# Design review: a minibinder against Rex

The target is the redox-sensing transcriptional repressor Rex from Actinomycetota.

Target sequence: MAGVQHSDATAPTSRAHRTIPDATIARLPLYLRALSGFAEHGLATVSSGELADASGVNPAQLRKDLSHLGSYGTRGVGYDVAILRTKIGAQIGSTLQWSVVIVGMGNLGTALASYSGYAGRGFRVAALVDASDVLIGQRVRLEGNDPEELTITGDAGLAEAVREAQPVVGIITTPAEPAQSVCDRLVAAGVTSILNFAPTVLQVPEGVVVRTVDLGQELQILAYHQQHAVRPEGTADPSAGVDLGGTDGSPQQPGDPVHDGHHHSDVPTDDSVASSIEAPPGRREEVLQ

Starting minibinder: SERNRIEMIIYAAIYAFLEQMYKKVKKRVEKGEGSEESEQMLELLEELMEVAEEIYRELEEAQ

This is the structural model for those sequences.
Amino acid sequence: MAGVQHSDATAPTSRAHRTIPDATIARLPLYLRALSGFAEHGLATVSSGELADASGVNPAQLRKDLSHLGSYGTRGVGYDVAILRTKIGAQIGSTLQWSVVIVGMGNLGTALASYSGYAGRGFRVAALVDASDVLIGQRVRLEGNDPEELTITGDAGLAEAVREAQPVVGIITTPAEPAQSVCDRLVAAGVTSILNFAPTVLQVPEGVVVRTVDLGQELQILAYHQQHAVRPEGTADPSAGVDLGGTDGSPQQPGDPVHDGHHHSDVPTDDSVASSIEAPPGRREEVLQ
Amino acid sequence: SERNRIEMIIYAAIYAFLEQMYKKVKKRVEKGEGSEESEQMLELLEELMEVAEEIYRELEEAQ
Repeated sequence: MAGVQHSDATAPTSRAHRTIPDATIARLPLYLRALSGFAEHGLATVSSGELADASGVNPAQLRKDLSHLGSYGTRGVGYDVAILRTKIGAQIGSTLQWSVVIVGMGNLGTALASYSGYAGRGFRVAALVDASDVLIGQRVRLEGNDPEELTITGDAGLAEAVREAQPVVGIITTPAEPAQSVCDRLVAAGVTSILNFAPTVLQVPEGVVVRTVDLGQELQILAYHQQHAVRPEGTADPSAGVDLGGTDGSPQQPGDPVHDGHHHSDVPTDDSVASSIEAPPGRREEVLQ
Repeated sequence: SERNRIEMIIYAAIYAFLEQMYKKVKKRVEKGEGSEESEQMLELLEELMEVAEEIYRELEEAQ
């Protein structure tokens, strides 16, 4: 289920939840990205036509969507870019979505935090936690997330972050040794759904669900599915489904265009990607930090 | 369902991990440290990302 959240929930004073159509929610990240581009170019206002064009939707759809947020623009002037960015950002953060709290800000935790698909797919990163004094206090930009920047905190802020983020999934990306302690603190803070990437089995009380993920094994499963596809190798055209979607009607994304951004000018000398890339489980993330 | 949303998070994590690996290999290639094996790894990582994204999308549509 795509996440649906009410506007204003990012403020401590959230009060009423609005029912905004799922399709409108799904388009909000497109509008936010476009508005950020306009702000970057110094535009203070934007017409519905300009915003719709930049977002890939028609103006009538855009106006209908924004009316669900209480944003109607000013005839002859359009929308205030800064105000609309704030409203859309607040709505994305307040839409009822699954939130995640990430504990362990090594390479995997950082990659998960930075994955912009969360904002567009009904997930929101609510907090970033690590025990390392080197990392605590660092700011992490989370494009498309609300907020778009989070500061890595120590354990002291965990309980409040979890309480404010419900419904929430706790994600553990620490080494094995601290994982059970982190799990216990997440449970004590009220988390009942845990996604564990650490290479250890966690013990939890009744009512708490833990899913342990071995990324190496998951990659092998993906490679198995790719090998059993009958589709052309490596072509990412707009209409093509991937192997597992062999029912050709699934992917609608104009997908991953095969766009040559000078890829071959940068041939790597690394003969084994794993040698310079943190293997998923059991590695110390900090190897490349 | 809650179970489907957990699976979606898992595949988002897989995609994010693959993308991180891709960016690191590509960065080394940009520094002139690449090889034929590095290019093959980039292609494999792209294919795996496409598979992970499709699975994610199927889970999303099943909601």

Nothing here is measured in a lab: every structure and every effect is a computed prediction.

## The middle of the binder's first helix

The first mutant has threonine in place of Ile10, which has no contacts to assign because the starting design cannot be placed reliably on Rex. With this replacement, the predicted association with the target seems to improve, and the mutant becomes the current lead. Thr10 rests against the target's Leu195 and Arg211. A smaller, partly polar side chain may suit a spot bordered by both a hydrophobic residue and a charged one.

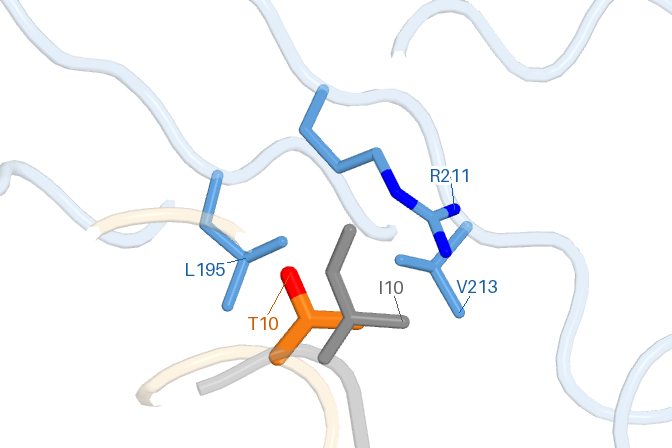
Threonine in place of Ile10 near Leu195, Arg211 and Val213, with the old side chain gray, the new one orange and target residues blue. Dashes in these pictures mark polar contacts in a single prediction; the text follows the consensus of the predictions, so the two can differ.

Next come leucine in place of Ile14 and glutamine in place of both Glu19 and Glu58. Ile14 lies against the target's Glu218 and Glu19 against its Tyr115, while Glu58 has no consistent partner. Predicted affinity falls below that of the current lead. The binder shifts, although Leu14 and Gln19 keep the same neighbors and Gln58 stays free. These contacts do not explain the loss or single out a replacement.

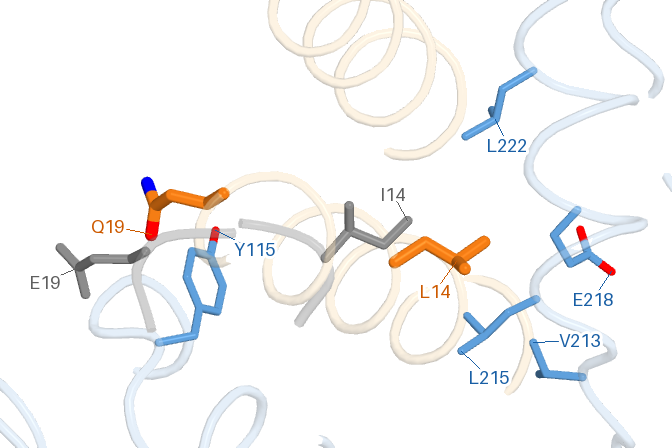
Leucine in place of Ile14 and glutamine in place of Glu19, with target residues including Tyr115 and Glu218.

## Contacts across both helices

Another mutant combines phenylalanine in place of Leu18, glycine in place of Glu47 and isoleucine in place of Glu53. Leu18 touches the target's Leu219, Glu47 packs and hydrogen-bonds with its Gln226, and Glu53 forms a salt bridge with its Arg121. One would expect this mutant to bind far more weakly than the current lead. It has no reliable docking position. Crowding by the ring, a helix loosened by glycine and the missing salt bridge are all plausible causes.

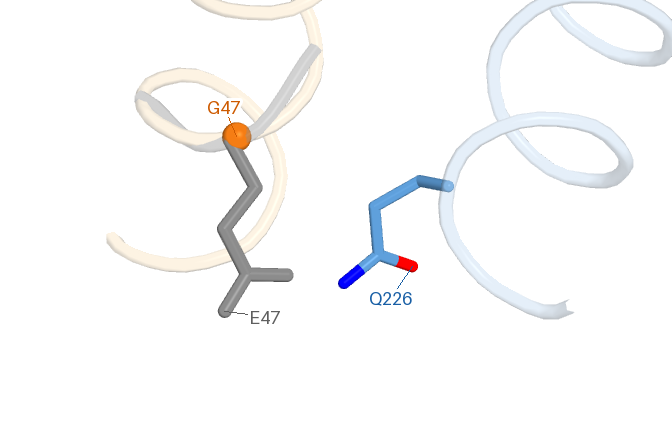
Glycine in place of Glu47 beside the target's Gln226, with the mutant laid onto the earlier design's pose.

## The patch around Ala111 and Tyr115 of Rex

Aspartate goes in place of Ala16, whose methyl group sits against the target's Leu112 and Tyr115. This mutant is predicted to perform far worse than the current lead, and no dependable complex emerges. The site probably has little room beyond a methyl, and burying a carboxylate against these side chains would add the cost of stripping away its water.

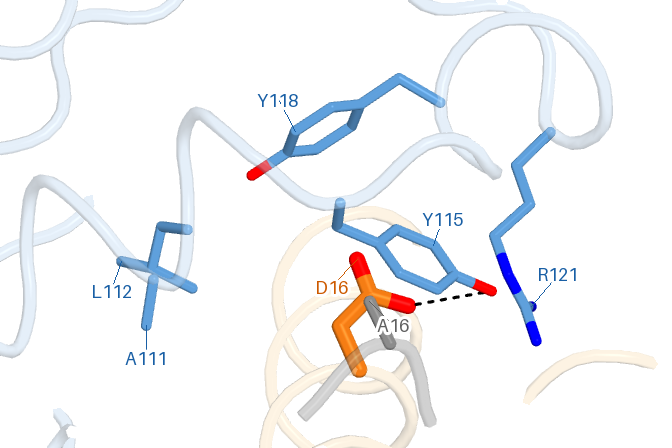
Aspartate in place of Ala16, with target residues including Leu112, Tyr115 and Tyr118.

One helical turn along, tryptophan goes in place of Gln20, which touches the target's Ala111. With this replacement, the modelled association improves greatly, and the mutant becomes the current lead. The binder repositions, with Trp20 still on Ala111. The broad indole ring may cover this small residue better than a flexible amide does, though the unchanged partner leaves the size of the gain unexplained.

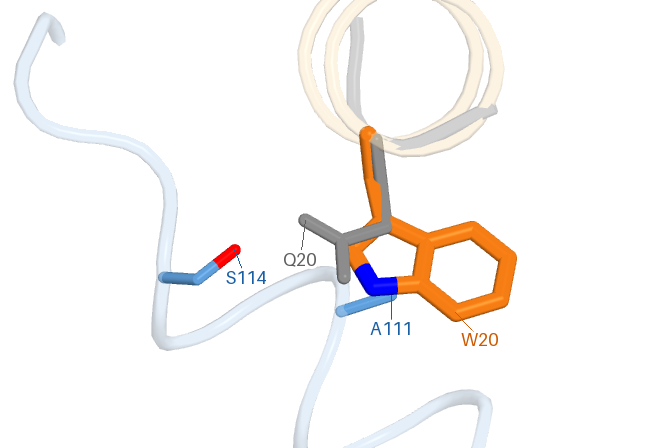
Tryptophan in place of Gln20 near the target's Ala111 and Ser114, with the old binder laid onto the new pose.

## Around Trp98 and Glu218 of Rex

The next mutant carries leucine in place of Arg5, lysine in place of Ile14 and tryptophan in place of Ile55. Arg5 lies along the target's Trp98 and Phe123, Ile14 meets its Glu218, and Ile55 only grazes its Leu222. Predicted affinity drops far below the current lead's, and the binder has no settled placement. Leucine may lack arginine's reach across the aromatic rings, or tryptophan may be too bulky. Any attraction between Lys14 and Glu218 does not rescue the combination.

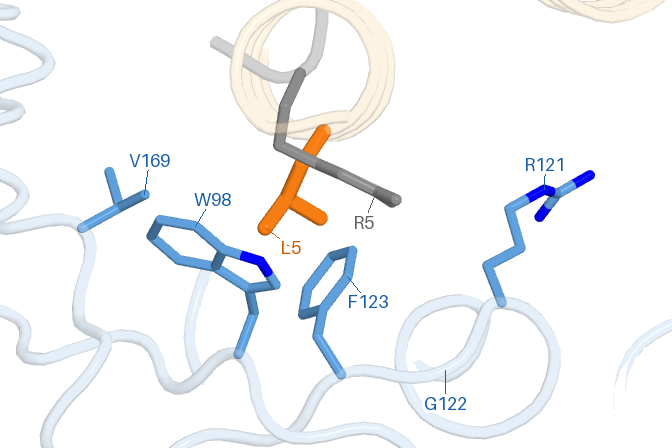
Leucine in place of Arg5, with target residues including Trp98 and Phe123.

Leucine in place of Ile14 now appears alone, at the contact with the target's Glu218. One would expect this mutant to bind more weakly than the current lead. Leu14 still touches Glu218, but the binder shifts: its Phe17 picks up the target's Val273, and its Ile9 loses the target's Val169. Since the two side chains are isomers, shape probably matters, with isoleucine's branch near the backbone seating the helix better. This replacement could also account for the earlier loss when it accompanied the two glutamines.

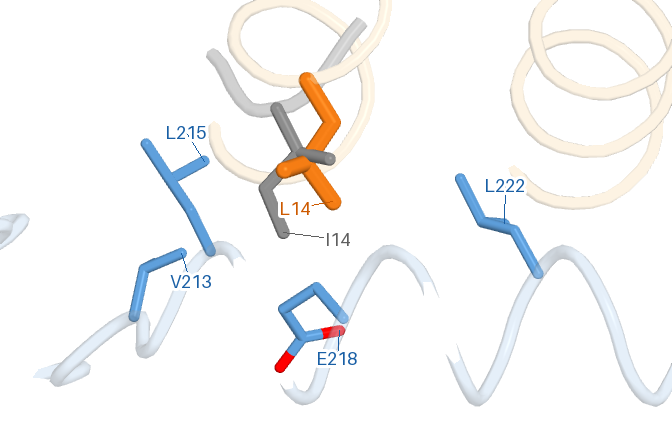
Leucine in place of Ile14, with the target's Val213, Leu215, Glu218 and Leu222.

## The hydrophobic pocket and its surroundings

Leucine in place of Ile9 comes with glutamate in place of Met21 and arginine in place of Leu44. Ile9 occupies a target pocket formed by Val100, Tyr118, Phe123, Val169 and Leu195, whereas Met21 and Leu44 make no lasting contact. This mutant is predicted to perform better than the current lead and takes over that role.

Leu9 keeps all those partners and adds Ile171. As the binder shifts, its Glu2 reaches the target's Trp98, and its Trp20 extends onto the target's Thr110 and Ser114. Glu21 and Arg44 stay off the interface. Leucine may fill the pocket more fully, but the two new charges could also help by replacing exposed hydrophobic groups, so the credit belongs to the set.

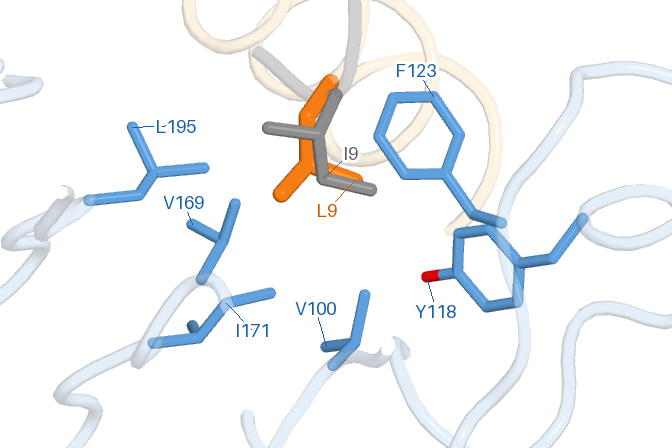
Leucine in place of Ile9 among the target's Val100, Tyr118, Phe123, Val169, Ile171 and Leu195.

A further mutant has phenylalanine in place of Met8, methionine in place of Ala16 and arginine in place of Ile55. Met8 has no regular partner, Ala16 sits on the target's Leu112 and Tyr115, and Ile55 brushes its Leu222 and His225. With these replacements, the predicted association deteriorates sharply, leaving no credible docking position. Methionine is not tested alone, but this result and the aspartate one both fit a site too tight for larger side chains at position 16.

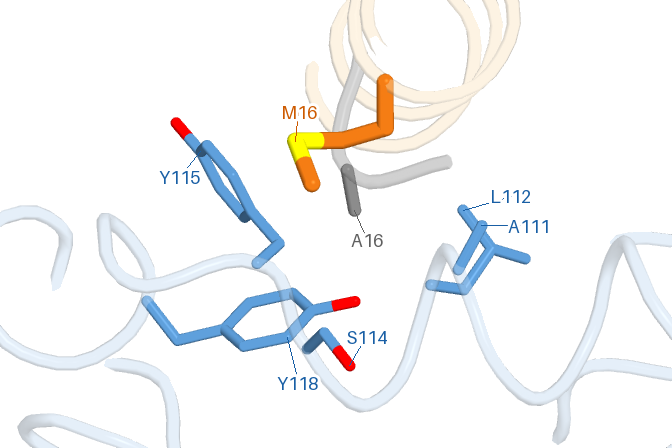
Methionine in place of Ala16, with target residues including Leu112, Tyr115 and Tyr118.

Glutamine then goes in place of Ile6, which lies on the target's Ser193, Ile194 and Arg211. Computed affinity is lower than the current lead's. Gln6 hydrogen-bonds to Ser193 and to the backbone of Ile194 and Val209, and it packs against Val209 and Arg211. However, the binder moves and its Thr10 loses the target's Leu195. The new hydrogen bonds may merely substitute for bonds to water, doing too little to offset the lost hydrophobic packing.

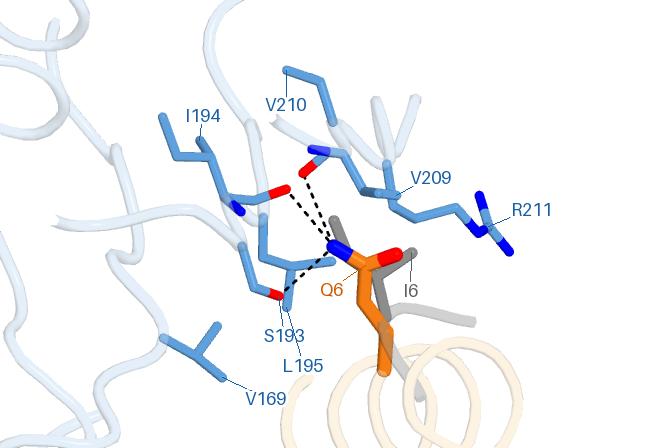
Glutamine in place of Ile6, with target residues including Ser193, Ile194, Val209 and Arg211.

## Near Arg121 and Tyr118 of Rex

Phenylalanine goes in place of Tyr56, which packs against the target's Arg121 and hydrogen-bonds to its backbone. One would expect this mutant to bind about as tightly as the current lead, which stays in place. Phe56 keeps the packing without the hydrogen bond, suggesting that the hydroxyl adds little. Elsewhere, the binder's Met8 gains the target's Phe123, and its Trp20 loses the target's Thr110.

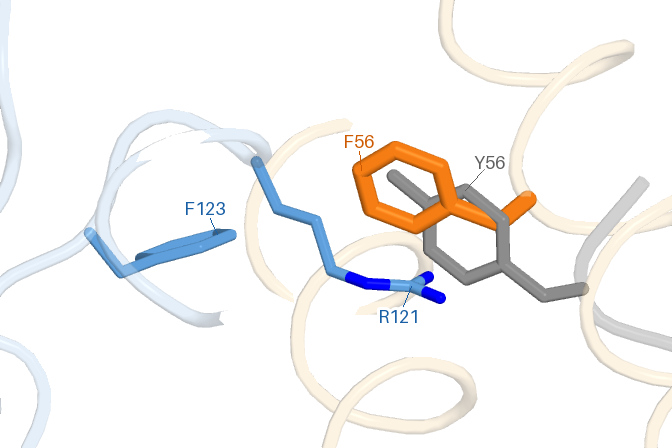
Phenylalanine in place of Tyr56 beside the target's Arg121 and Phe123.

Serine goes in place of Ala13, which touches the target's Leu112 and Phe197. The mutant is predicted to perform on par with the current lead and is not carried forward. The binder shifts, and Ser13 keeps both contacts while adding a hydrogen bond to the target's Tyr118. That bond may just repay the cost of burying a hydroxyl.

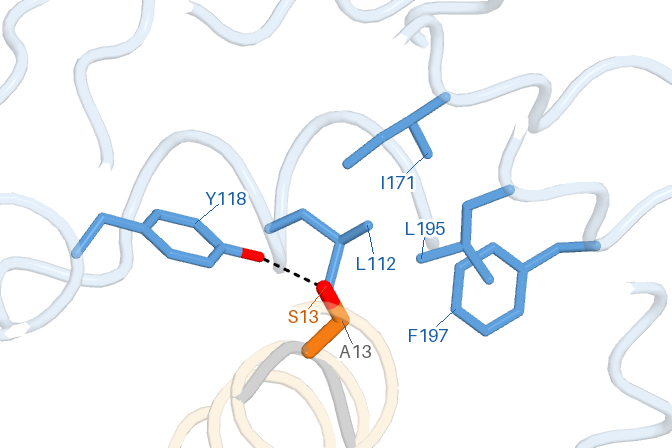
Serine in place of Ala13 near the target's Leu112, Tyr118 and Phe197, with the old binder laid onto the new pose.

## The margins and core of the interface

Near the binder's C-terminus, alanine goes in place of Glu61, which has no stable contact with Rex. With this replacement, the predicted association seems to hold, and the current lead is kept. The pose shifts, but Ala61 finds no partner either, so this position probably contributes little.

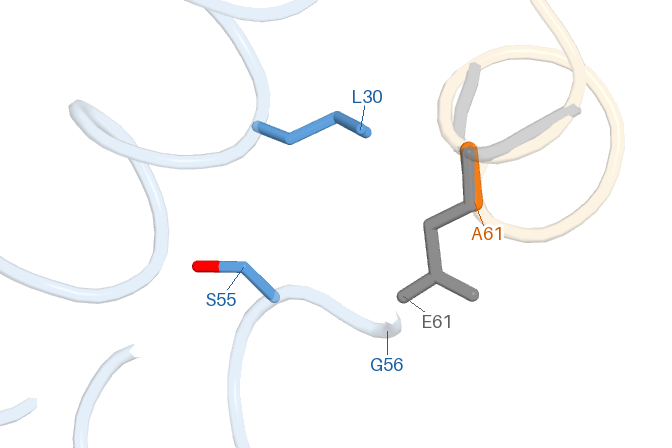
Alanine in place of Glu61, with the target's Leu30, Ser55 and Gly56 and the old binder laid onto the new pose.

Isoleucine in place of Leu9 is combined with lysine in place of Tyr11 and serine in place of Ile14. Leu9 fills the target's hydrophobic pocket, Tyr11 skims its Arg121, Arg211, Glu218 and Leu222, and Ile14 rests on its Glu218. Predicted affinity is far below the current lead's, with no trustworthy placement. Earlier leads dock with Ile9, so that reversal alone seems an unlikely explanation. Losing hydrophobic bulk at positions 11 and 14 may matter more, though the effects cannot be separated.

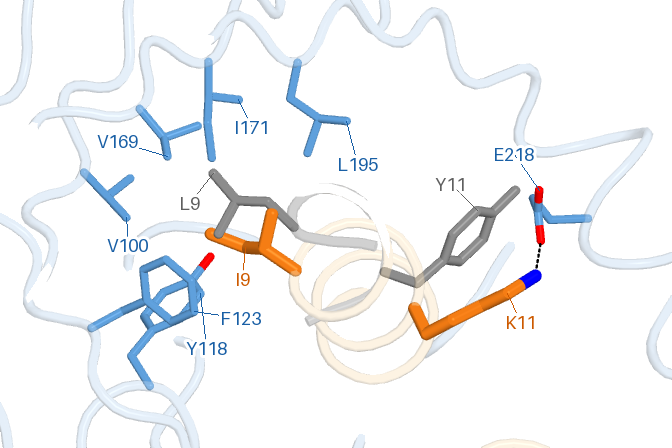
Isoleucine in place of Leu9 and lysine in place of Tyr11, with target residues including Val100, Phe123, Ile171 and Glu218.

Lysine in place of Arg3 comes with methionine in place of Glu47 and phenylalanine in place of Tyr56. Arg3 grazes the target's Val209, Glu47 now only packs against its Gln226, and Tyr56 packs and hydrogen-bonds with its Arg121. One would expect binding about as tight as that of the current lead, which is retained. The binder shifts and Lys3 makes no regular contact, while Met47 and Phe56 preserve the packing on Gln226 and Arg121. The binder's Met8 again reaches the target's Phe123. Position 47 apparently needs no charge in this setting.

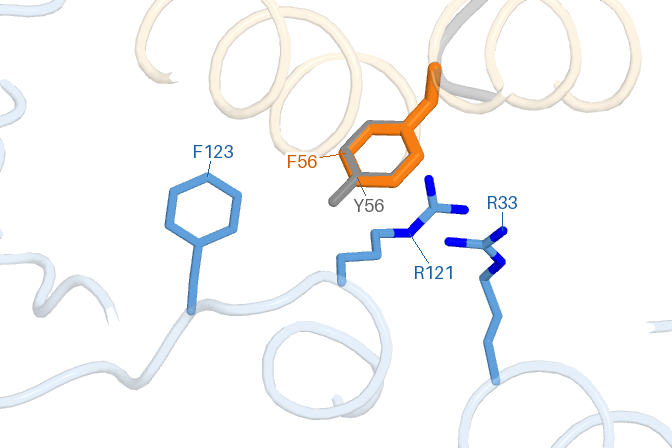
Phenylalanine in place of Tyr56, with the target's Arg33, Arg121 and Phe123 and the old binder laid onto the new pose.

## What the predictions favor against Rex

The best design overall carries Leu9, Thr10, Trp20, Glu21 and Arg44 as its replacements. It has a confidently modelled interface and is predicted to bind far better than the start.

Final sequence: SERNRIEMLTYAAIYAFLEWEYKKVKKRVEKGEGSEESEQMLERLEELMEVAEEIYRELEEAQ

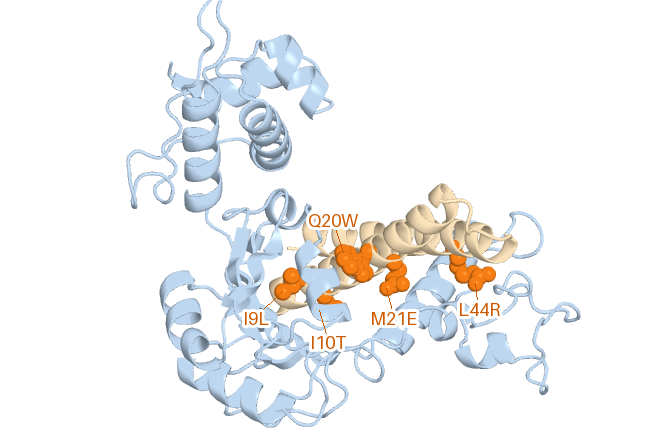
The whole final complex, with the target pale blue, the binder pale orange and side chains that differ from the start as orange spheres.

The predictions favor a largely hydrophobic face on the binder's first helix. Leu9 fills the target pocket that includes Val100, Phe123 and Ile171, flanked by a hydrophobic Ile6 and a small, partly polar Thr10. Position 13 takes alanine or serine, position 14 prefers isoleucine to leucine, and position 16 is best left as alanine. A large aromatic at position 20 covers the target's Thr110, Ala111 and Ser114, and tryptophan there gives the clearest predicted gain from a single replacement.

Other contacts are present in the model without being tested individually. On the first helix, Glu2 and Arg5 meet the target's Trp98, Glu7 forms a salt bridge with its Arg211, Tyr15 touches its Tyr115, Phe17 lies on its Leu108, Leu215 and Ile277, and Leu18 meets its Leu219. On the second, Leu48 and Val51 cover the target's Leu222, and Glu53 pairs with its Arg121. Binder position 56 accepts tyrosine or phenylalanine, and positions 3, 47 and 61 appear to allow some variation.

The predictions argue against charge or added bulk at position 16, against replacing Ile14, and against trading the packing of Ile6 for polar contacts. Extra hydrogen bonds bring no predicted gain at either position 6 or 13, so close nonpolar fit appears to be what this surface rewards most.